Tuning an antibody Fv against ImmR, step by step

The target is the HTH-type transcriptional regulator ImmR, from Bacteroidota.

Target sequence: METQALKELGRIIREKREEKGLTQIEVADKAELDRNYIGMVERGERNPSYLSLIKIAKGLNITVDQLIKP

Starting Fv, numbered sequentially along each chain: VH: QVQLQESGPGLVKPSETLSLTCSVSGASSSRPINIWIRQPAGKGLEWIGRFHNTGPNYYNPSLRSRVTMSVDTSKNQFSLKLTSVTAADTAVYYCARLERSKYYGRYETYWGQGTLVTVSS VL: DIQMTQSPATLSASVGDRVSITCRASQSVDEYLAWYQQKPGKAPKLLIYKAKTLQSGVPSRFSGSGSGSEFTLTISSLQPDDFAIYYCQQHDDAVYTFGQGTKVEIK

Structure prediction before any mutation:
Amino acid sequence: METQALKELGRIIREKREEKGLTQIEVADKAELDRNYIGMVERGERNPSYLSLIKIAKGLNITVDQLIKP
Amino acid sequence: QVQLQESGPGLVKPSETLSLTCSVSGASSSRPINIWIRQPAGKGLEWIGRFHNTGPNYYNPSLRSRVTMSVDTSKNQFSLKLTSVTAADTAVYYCARLERSKYYGRYETYWGQGTLVTVSS
Amino acid sequence: DIQMTQSPATLSASVGDRVSITCRASQSVDEYLAWYQQKPGKAPKLLIYKAKTLQSGVPSRFSGSGSGSEFTLTISSLQPDDFAIYYCQQHDDAVYTFGQGTKVEIK
Repeated sequence: METQALKELGRIIREKREEKGLTQIEVADKAELDRNYIGMVERGERNPSYLSLIKIAKGLNITVDQLIKP
Repeated sequence: QVQLQESGPGLVKPSETLSLTCSVSGASSSRPINIWIRQPAGKGLEWIGRFHNTGPNYYNPSLRSRVTMSVDTSKNQFSLKLTSVTAADTAVYYCARLERSKYYGRYETYWGQGTLVTVSS
Repeated sequence: DIQMTQSPATLSASVGDRVSITCRASQSVDEYLAWYQQKPGKAPKLLIYKAKTLQSGVPSRFSGSGSGSEFTLTISSLQPDDFAIYYCQQHDDAVYTFGQGTKVEIK
């Protein structure tokens, strides 16, 4: 359950990032997160806090609900 | 101080391949994104493509079928090839490099001087 | 593709004038917009990125504002060195689309 949820979140983030053609490092820079963080989240290796999700959504120029609904 | 310099033939015949190299010198402070941009005389800037050493390349869709970019890390060079050129490809070609700053949300940009490539029979 | 539209195409002004250039995006680019200055025969020079952040070494008379789909570059007191062509560029996606440019020339 928890591992599947984190993998699904990672898949969604990867999809939104790839739609823009951006690298994980570019999104981390826009989100003001550590350079490895986007990659770890995309692989399901991190459970991001709500504040981290806000930063990721900002870096992708989307809303937080777009990260959690599909 | 990072410096970029374009090199390659200034004249290319129609239907042939335009080939340019960008030489990078000076210390680089972070993960670069290498870019080619062109500007026809009296017109605006047109992005051609970008290359990241470990990430996917992304090309301008209107040029994608004719563009190849590559890098030679041992020589600190990256290259552009544009196939099947026509007079519409005559432009000043710039190489550029984006590097992440140590300050979040900030990046450093470096541009070459530009090189004119004329496509003429 | 995200389209970037600048206005005006040409702006005539005198030294000391306050000038503004507008850039509109075809969709929201949030704050991911840059401004460049280009002089004849020279490569473009980055002035502003992330809509409002001044690049190192750029004079404080330059400022940027806006977010979403409408942005403004302002020069508070035009100097002789500022007569040039100005481009906006979105950096929301990897395409990095430029506006068509605004020429600022001597009145």

Every structure and every shift in binding here is a computed prediction, with no measurement to confirm it.

Step 1 is VL Y32N. (Binder residues carry VH or VL; the others belong to the target.) This CDR-L1 tyrosine rests against K30 and hydrogen-bonds to the backbone of K58. Predicted affinity is lower than for the starting design, our incumbent. The model cannot settle on a binding mode, so there are no new contacts to read, but asparagine plausibly offers too little surface to replace the ring.

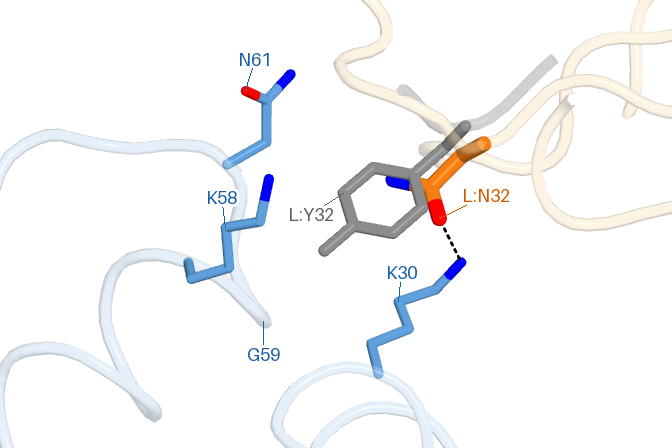
VL Y32N beside K30, K58, G59 and N61, with the old side chain gray, the new one orange and target residues blue. These views use one predicted model apiece and draw its polar contacts as dashes; the text counts only contacts that most of the models share.

Step 2, VL Y32V, swaps the same ring on K30 for a small, branched hydrophobe. Predicted binding is much weaker, and the complex is again uncertain. Hydrophobicity alone apparently cannot make up for lost reach.

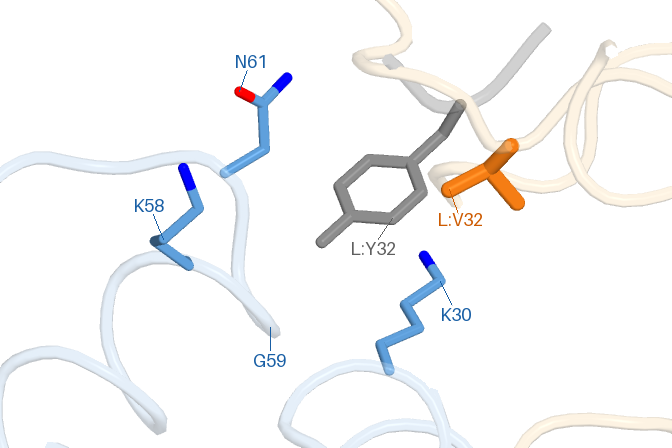
VL Y32V with target K30, K58, G59 and N61.

Step 3 makes VH R50N in CDR-H2, where arginine forms a salt bridge with E26. The design is less likely to bind, by the model. No reliable placement emerges, though a short, neutral amide could not supply that charge pairing.

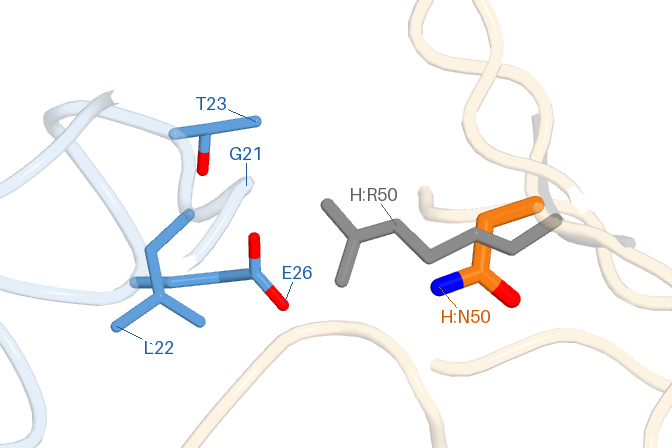
VH R50N near target G21, L22, T23 and E26.

Step 4, VH R50G, removes the side chain that pairs with E26 altogether. The modelled interface deteriorates. With the docking unresolved, the lost salt bridge is a reasonable suspect, and glycine may also loosen the strand.

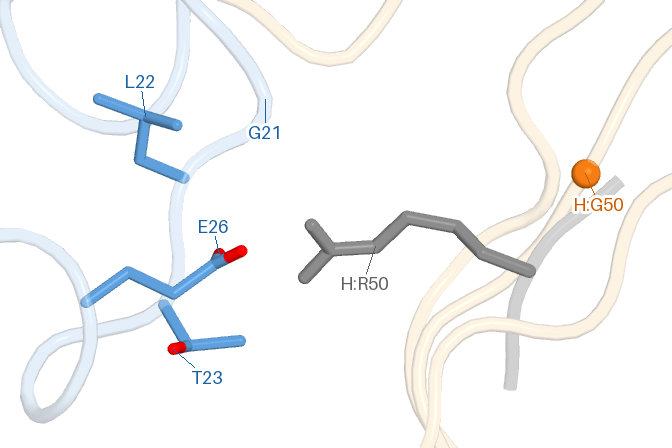
VH R50G and target residues G21, L22, T23 and E26.

Step 5 is VL Y32W, enlarging the ring that lies on K30 and bonds to the K58 backbone. Predicted affinity is higher, and this becomes the incumbent. Tryptophan keeps the K30 contact, though the hydrogen bond is absent in this model. Elsewhere, VH Y104 meets L33 and VH R100 sits near the like-charged R35. A broader ring probably covers the hydrocarbon stem of K30 better.

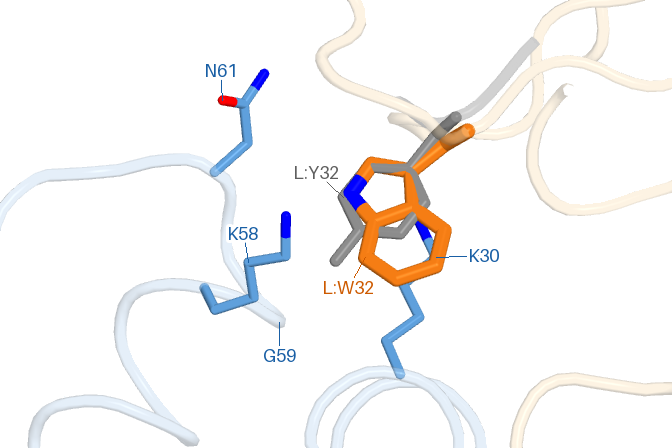
VL Y32W alongside target K30, K58, G59 and N61.

Step 6 tries VL A94Q in CDR-L3. The alanine nestles against G21 and shares a backbone-to-backbone hydrogen bond with K20. Predicted binding is far weaker. Glutamine retains both contacts and even adds a hydrogen bond to the G21 backbone, so the contacts do not explain the drop. Space may be tight against this target loop.

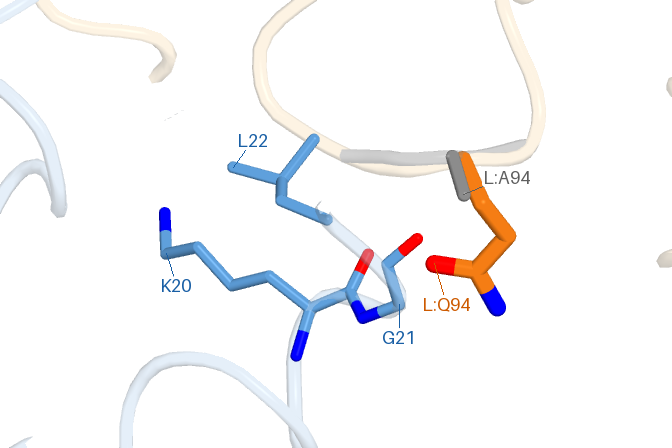
VL A94Q next to target K20, G21 and L22.

Step 7, VH R50K, offers E26 a different positive partner in place of arginine. Predicted affinity is lower. Lysine keeps the salt bridge and bonds to the G21 backbone, while VH R31 bonds to N36 and VL E31 and VL W32 add contacts with K58. None of that accounts for the loss, but arginine's flat, forked tip may grip the carboxylate better.

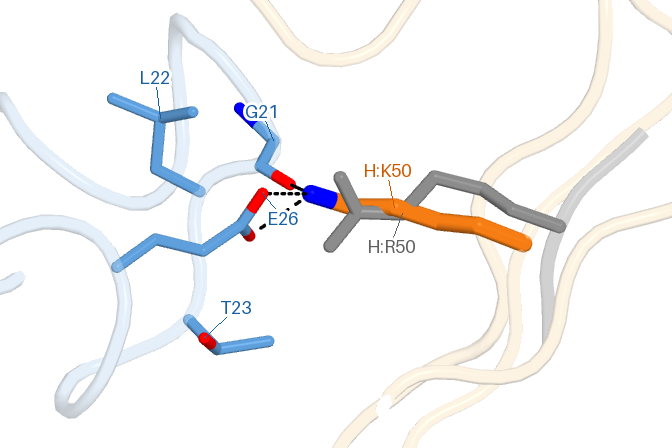
VH R50K with target G21, L22, T23 and E26.

Step 8 combines VH N53Y + VH G55I + VL H91T. Neither CDR-H2 residue has a lasting hold on the target, and the histidine hydrogen-bonds to K30 through its backbone. The modelled interface improves, and all three changes enter the incumbent.

VH I55 now lies against G21 and L22, VH Y53 stays unengaged, and VL T91 keeps the backbone bond. VH Y58 gains contact with K20 and VL W32 bonds to the K58 backbone, while VH R31 leaves I25. The isoleucine's added nonpolar surface is an attractive explanation, but no change is tested alone.

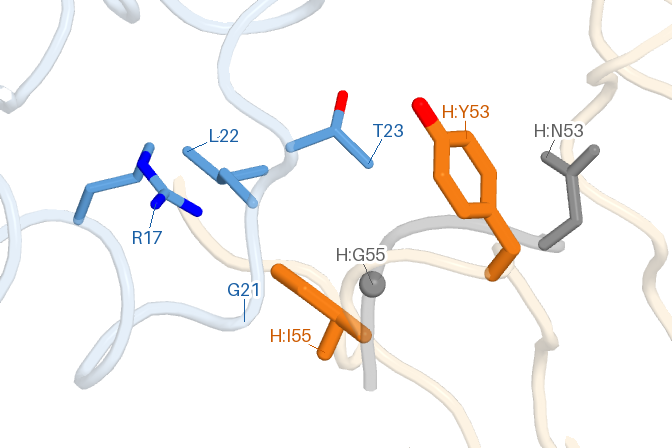
VH G55I + VH N53Y near target R17, G21, L22 and T23.

Step 9 makes VH R100Y in CDR-H3. In the incumbent, this arginine leans on I25 and forms a salt bridge with D29. The variant is more likely to bind, by the model, and is carried forward. Tyrosine gives up the salt bridge and lies against I25 and R35, while VH K102 ends up near R35. A neutral ring may suit this patch because it can cover both an isoleucine and an arginine without repelling the latter.

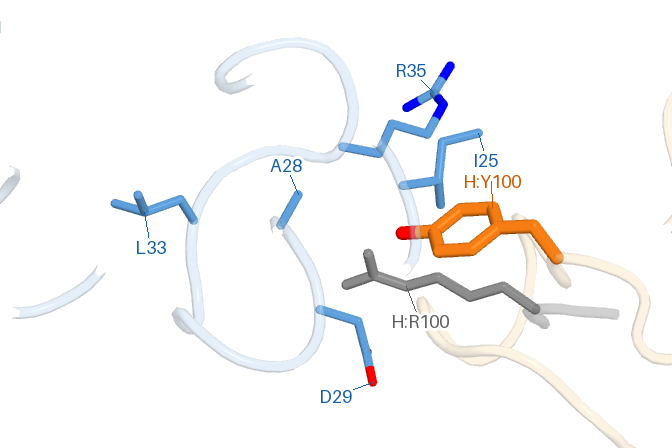
VH R100Y among target I25, A28, D29, L33 and R35.

Step 10 is VH R50I + VH Y58R + VH L98F. The arginine now bonds to the G21 backbone as well as pairing with E26, the tyrosine touches G21, and the leucine just grazes E26. Predicted affinity is much lower. VH I50 and VH F98 find no stable partner, and VH R58 bonds to the K20 backbone. Losing the E26 salt bridge fits the earlier results, though the other changes may share the blame.

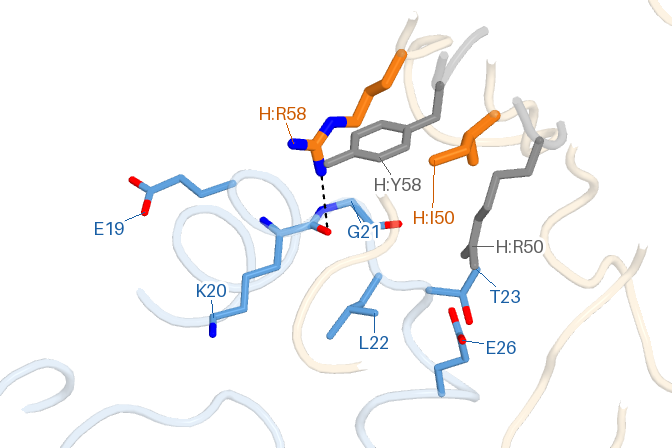
VH Y58R + VH R50I with target E19, K20, G21, L22, T23 and E26.

Step 11, VH Y107D, replaces a CDR-H3 tyrosine that hydrogen-bonds to T23 and covers I25 and E26. Predicted binding is weaker. Aspartate forms a salt bridge with R35 but also sits close to the negative D29. The new ion pair probably cannot repay both that repulsion and the lost ring contacts.

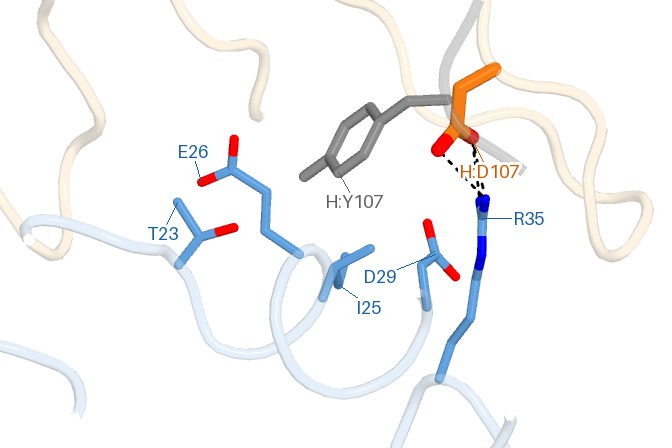
VH Y107D beside target T23, I25, E26, D29 and R35.

Step 12 makes VL W32N. By now the tryptophan spans K30, K58 and G59 and hydrogen-bonds to the K58 backbone. The modelled interface deteriorates sharply. Asparagine touches and bonds to K30 but reaches neither K58 nor G59. Although VH Y58 gains a bond to the E19 backbone, contacts with L22 and T23 slip too. As in steps 1 and 2, a small residue seems unable to bridge these two target helices.

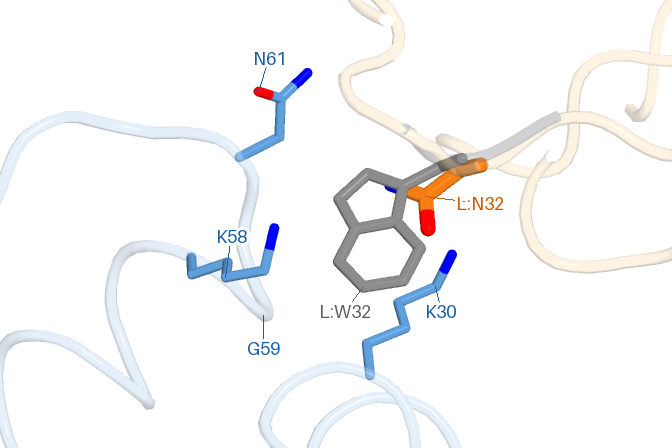
VL W32N with target K30, K58, G59 and N61.

Step 13 is VH K102R, at a lysine whose only notable target neighbor is the like-charged R35. Predicted affinity is essentially unchanged, so the incumbent stays. The arginine has no persistent target contact, suggesting that the choice between these two bases matters little here.

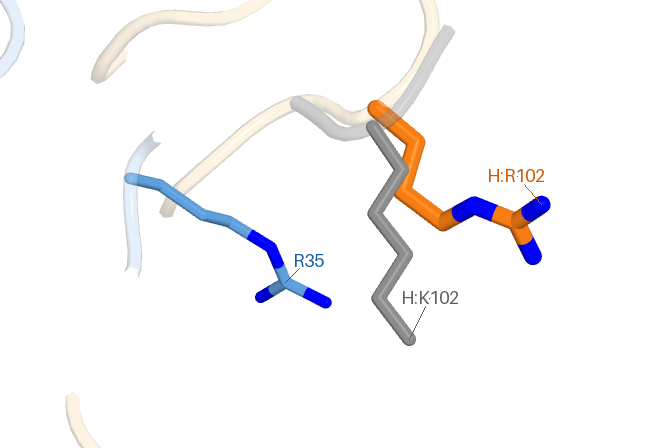
VH K102R and target R35.

Step 14 tries VL D92F. This CDR-L3 aspartate forms a salt bridge with K20, bonds to K30 through its backbone, and both touches and hydrogen-bonds to N61. The design is far less likely to bind, by the model. Of those contacts, phenylalanine keeps only the touch on N61. VL S28 and VL D30 also lose N61, and VL E31 comes near the like-charged E32. A bulky nonpolar ring probably disrupts a polar network that the small acid holds together.

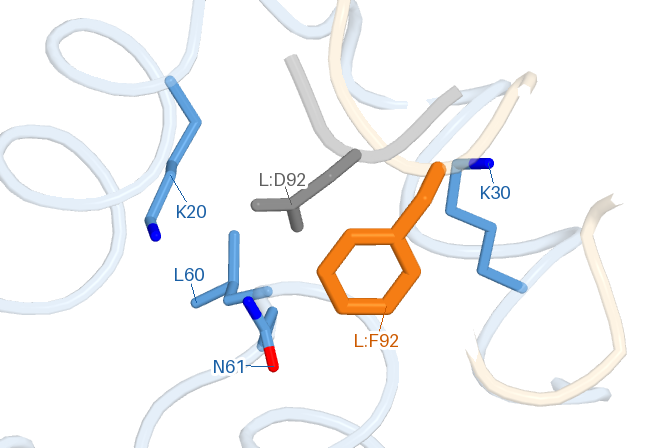
VL D92F among target K20, K30, L60 and N61.

Step 15, VL S28N, alters a CDR-L1 serine whose backbone hydrogen-bonds to N61. Predicted binding is about the same, and serine is retained. Asparagine preserves the bond, although VH Y107 loses its own to T23. A main-chain contact presumably leaves some freedom in the side chain.

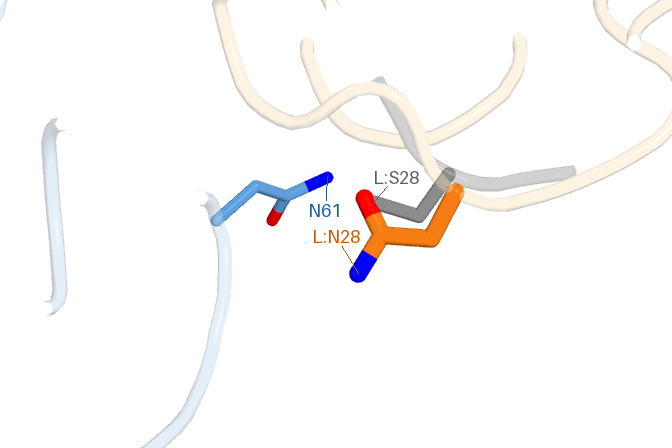
VL S28N next to target N61.

Step 16 brings together VL K50Y + VL D92Y + VL A94L. The lysine pairs with E32, the aspartate links K20, K30 and N61, and the alanine sits against K20 and G21. Predicted affinity is far lower, and the model offers no trustworthy arrangement. The changes remove charged partners for E32 and K20 and add bulk beside G21. That echoes steps 6 and 14, but their separate costs are unknown.

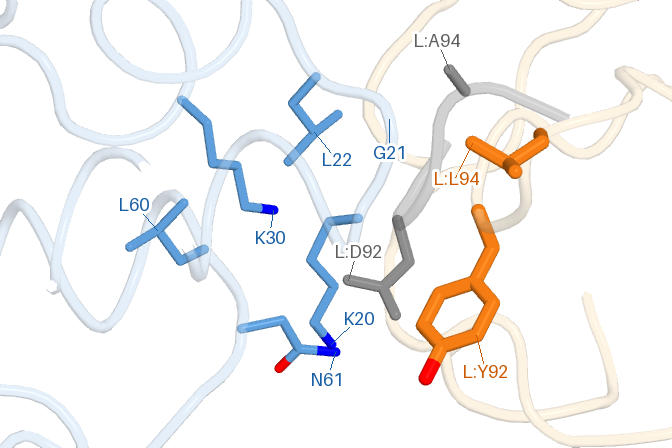
VL D92Y + VL A94L with target K20, G21, L22, K30, L60 and N61.

Step 17 is VH L98Y + VH R106S + VH Y107F. The leucine and arginine only brush E26 and D29, respectively, while the tyrosine bonds to T23 and covers I25 and E26. The modelled interface deteriorates badly. VH Y98 has no regular partner, VH S106 bonds to D29 through its backbone, and VH F107 lies on E26 and D29. The missing hydroxyl could matter, but step 15 loses the T23 bond with no clear cost, so a wider rearrangement of CDR-H3 may be involved.

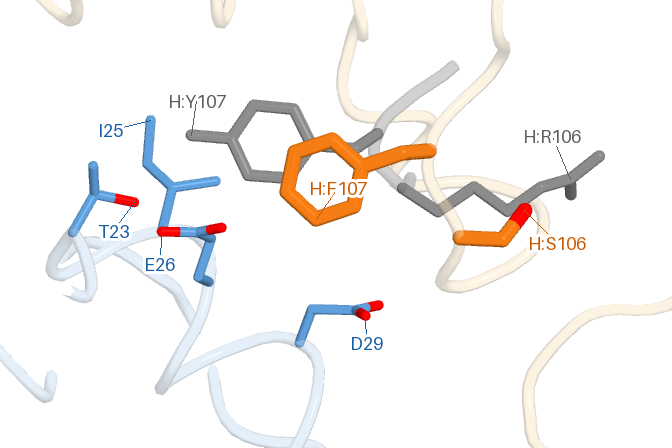
VH Y107F + VH R106S near target T23, I25, E26 and D29.

Step 18 makes VH I33N, at a CDR-H1 isoleucine pressed against T23 and E26. Predicted binding is much weaker. The model leaves the binding mode in doubt, but a polar amide is plausibly a poor substitute for that snug nonpolar contact.

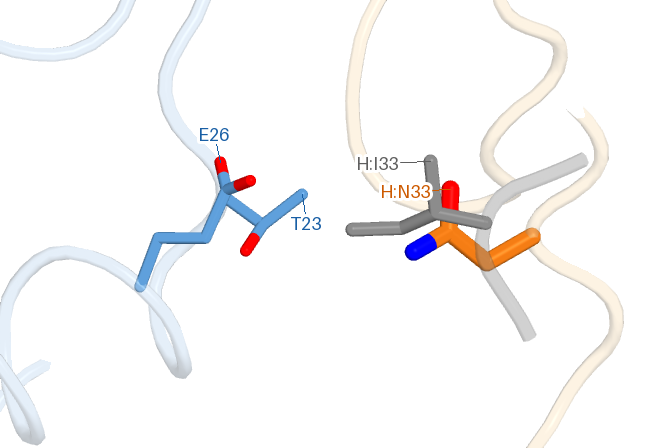
VH I33N with target T23 and E26.

The best design overall is the incumbent from step 9, carrying VH N53Y + VH G55I + VH R100Y + VL Y32W + VL H91T. Its interface is modelled with confidence, and its predicted affinity is far higher than the starting design's.

Final Fv: VH: QVQLQESGPGLVKPSETLSLTCSVSGASSSRPINIWIRQPAGKGLEWIGRFHYTIPNYYNPSLRSRVTMSVDTSKNQFSLKLTSVTAADTAVYYCARLEYSKYYGRYETYWGQGTLVTVSS VL: DIQMTQSPATLSASVGDRVSITCRASQSVDEWLAWYQQKPGKAPKLLIYKAKTLQSGVPSRFSGSGSGSEFTLTISSLQPDDFAIYYCQQTDDAVYTFGQGTKVEIK

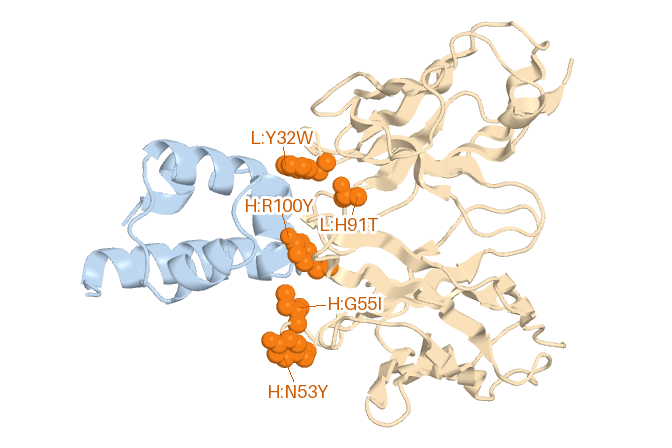
The whole final complex, with the target pale blue, the binder pale orange and side chains that differ from the start as orange spheres.

For this face of ImmR, the predictions favor aromatic cover combined with well-placed charges. They prefer a large ring, ideally tryptophan, at VL 32 across K30, K58 and G59, and tyrosines at VH 100 over I25 and R35 and at VH 107 over T23, I25 and E26. They favor arginine at VH 50 for E26, even over lysine, with isoleucine at VH 33 alongside. VL 92 does best as aspartate between K20 and N61, and VL 94 as a small alanine against G21.

VH I55 on G21 and L22 and VL K50 opposite E32 look useful, though neither is tested alone, while VL 28 and VH 102 tolerate conservative swaps. The models argue against shrinking VL 32, adding bulk at VL 92 or VL 94, making VH 33 polar, or putting an acid at VH 107 beside D29. An extra hydrogen bond or salt bridge does not by itself mean stronger predicted binding.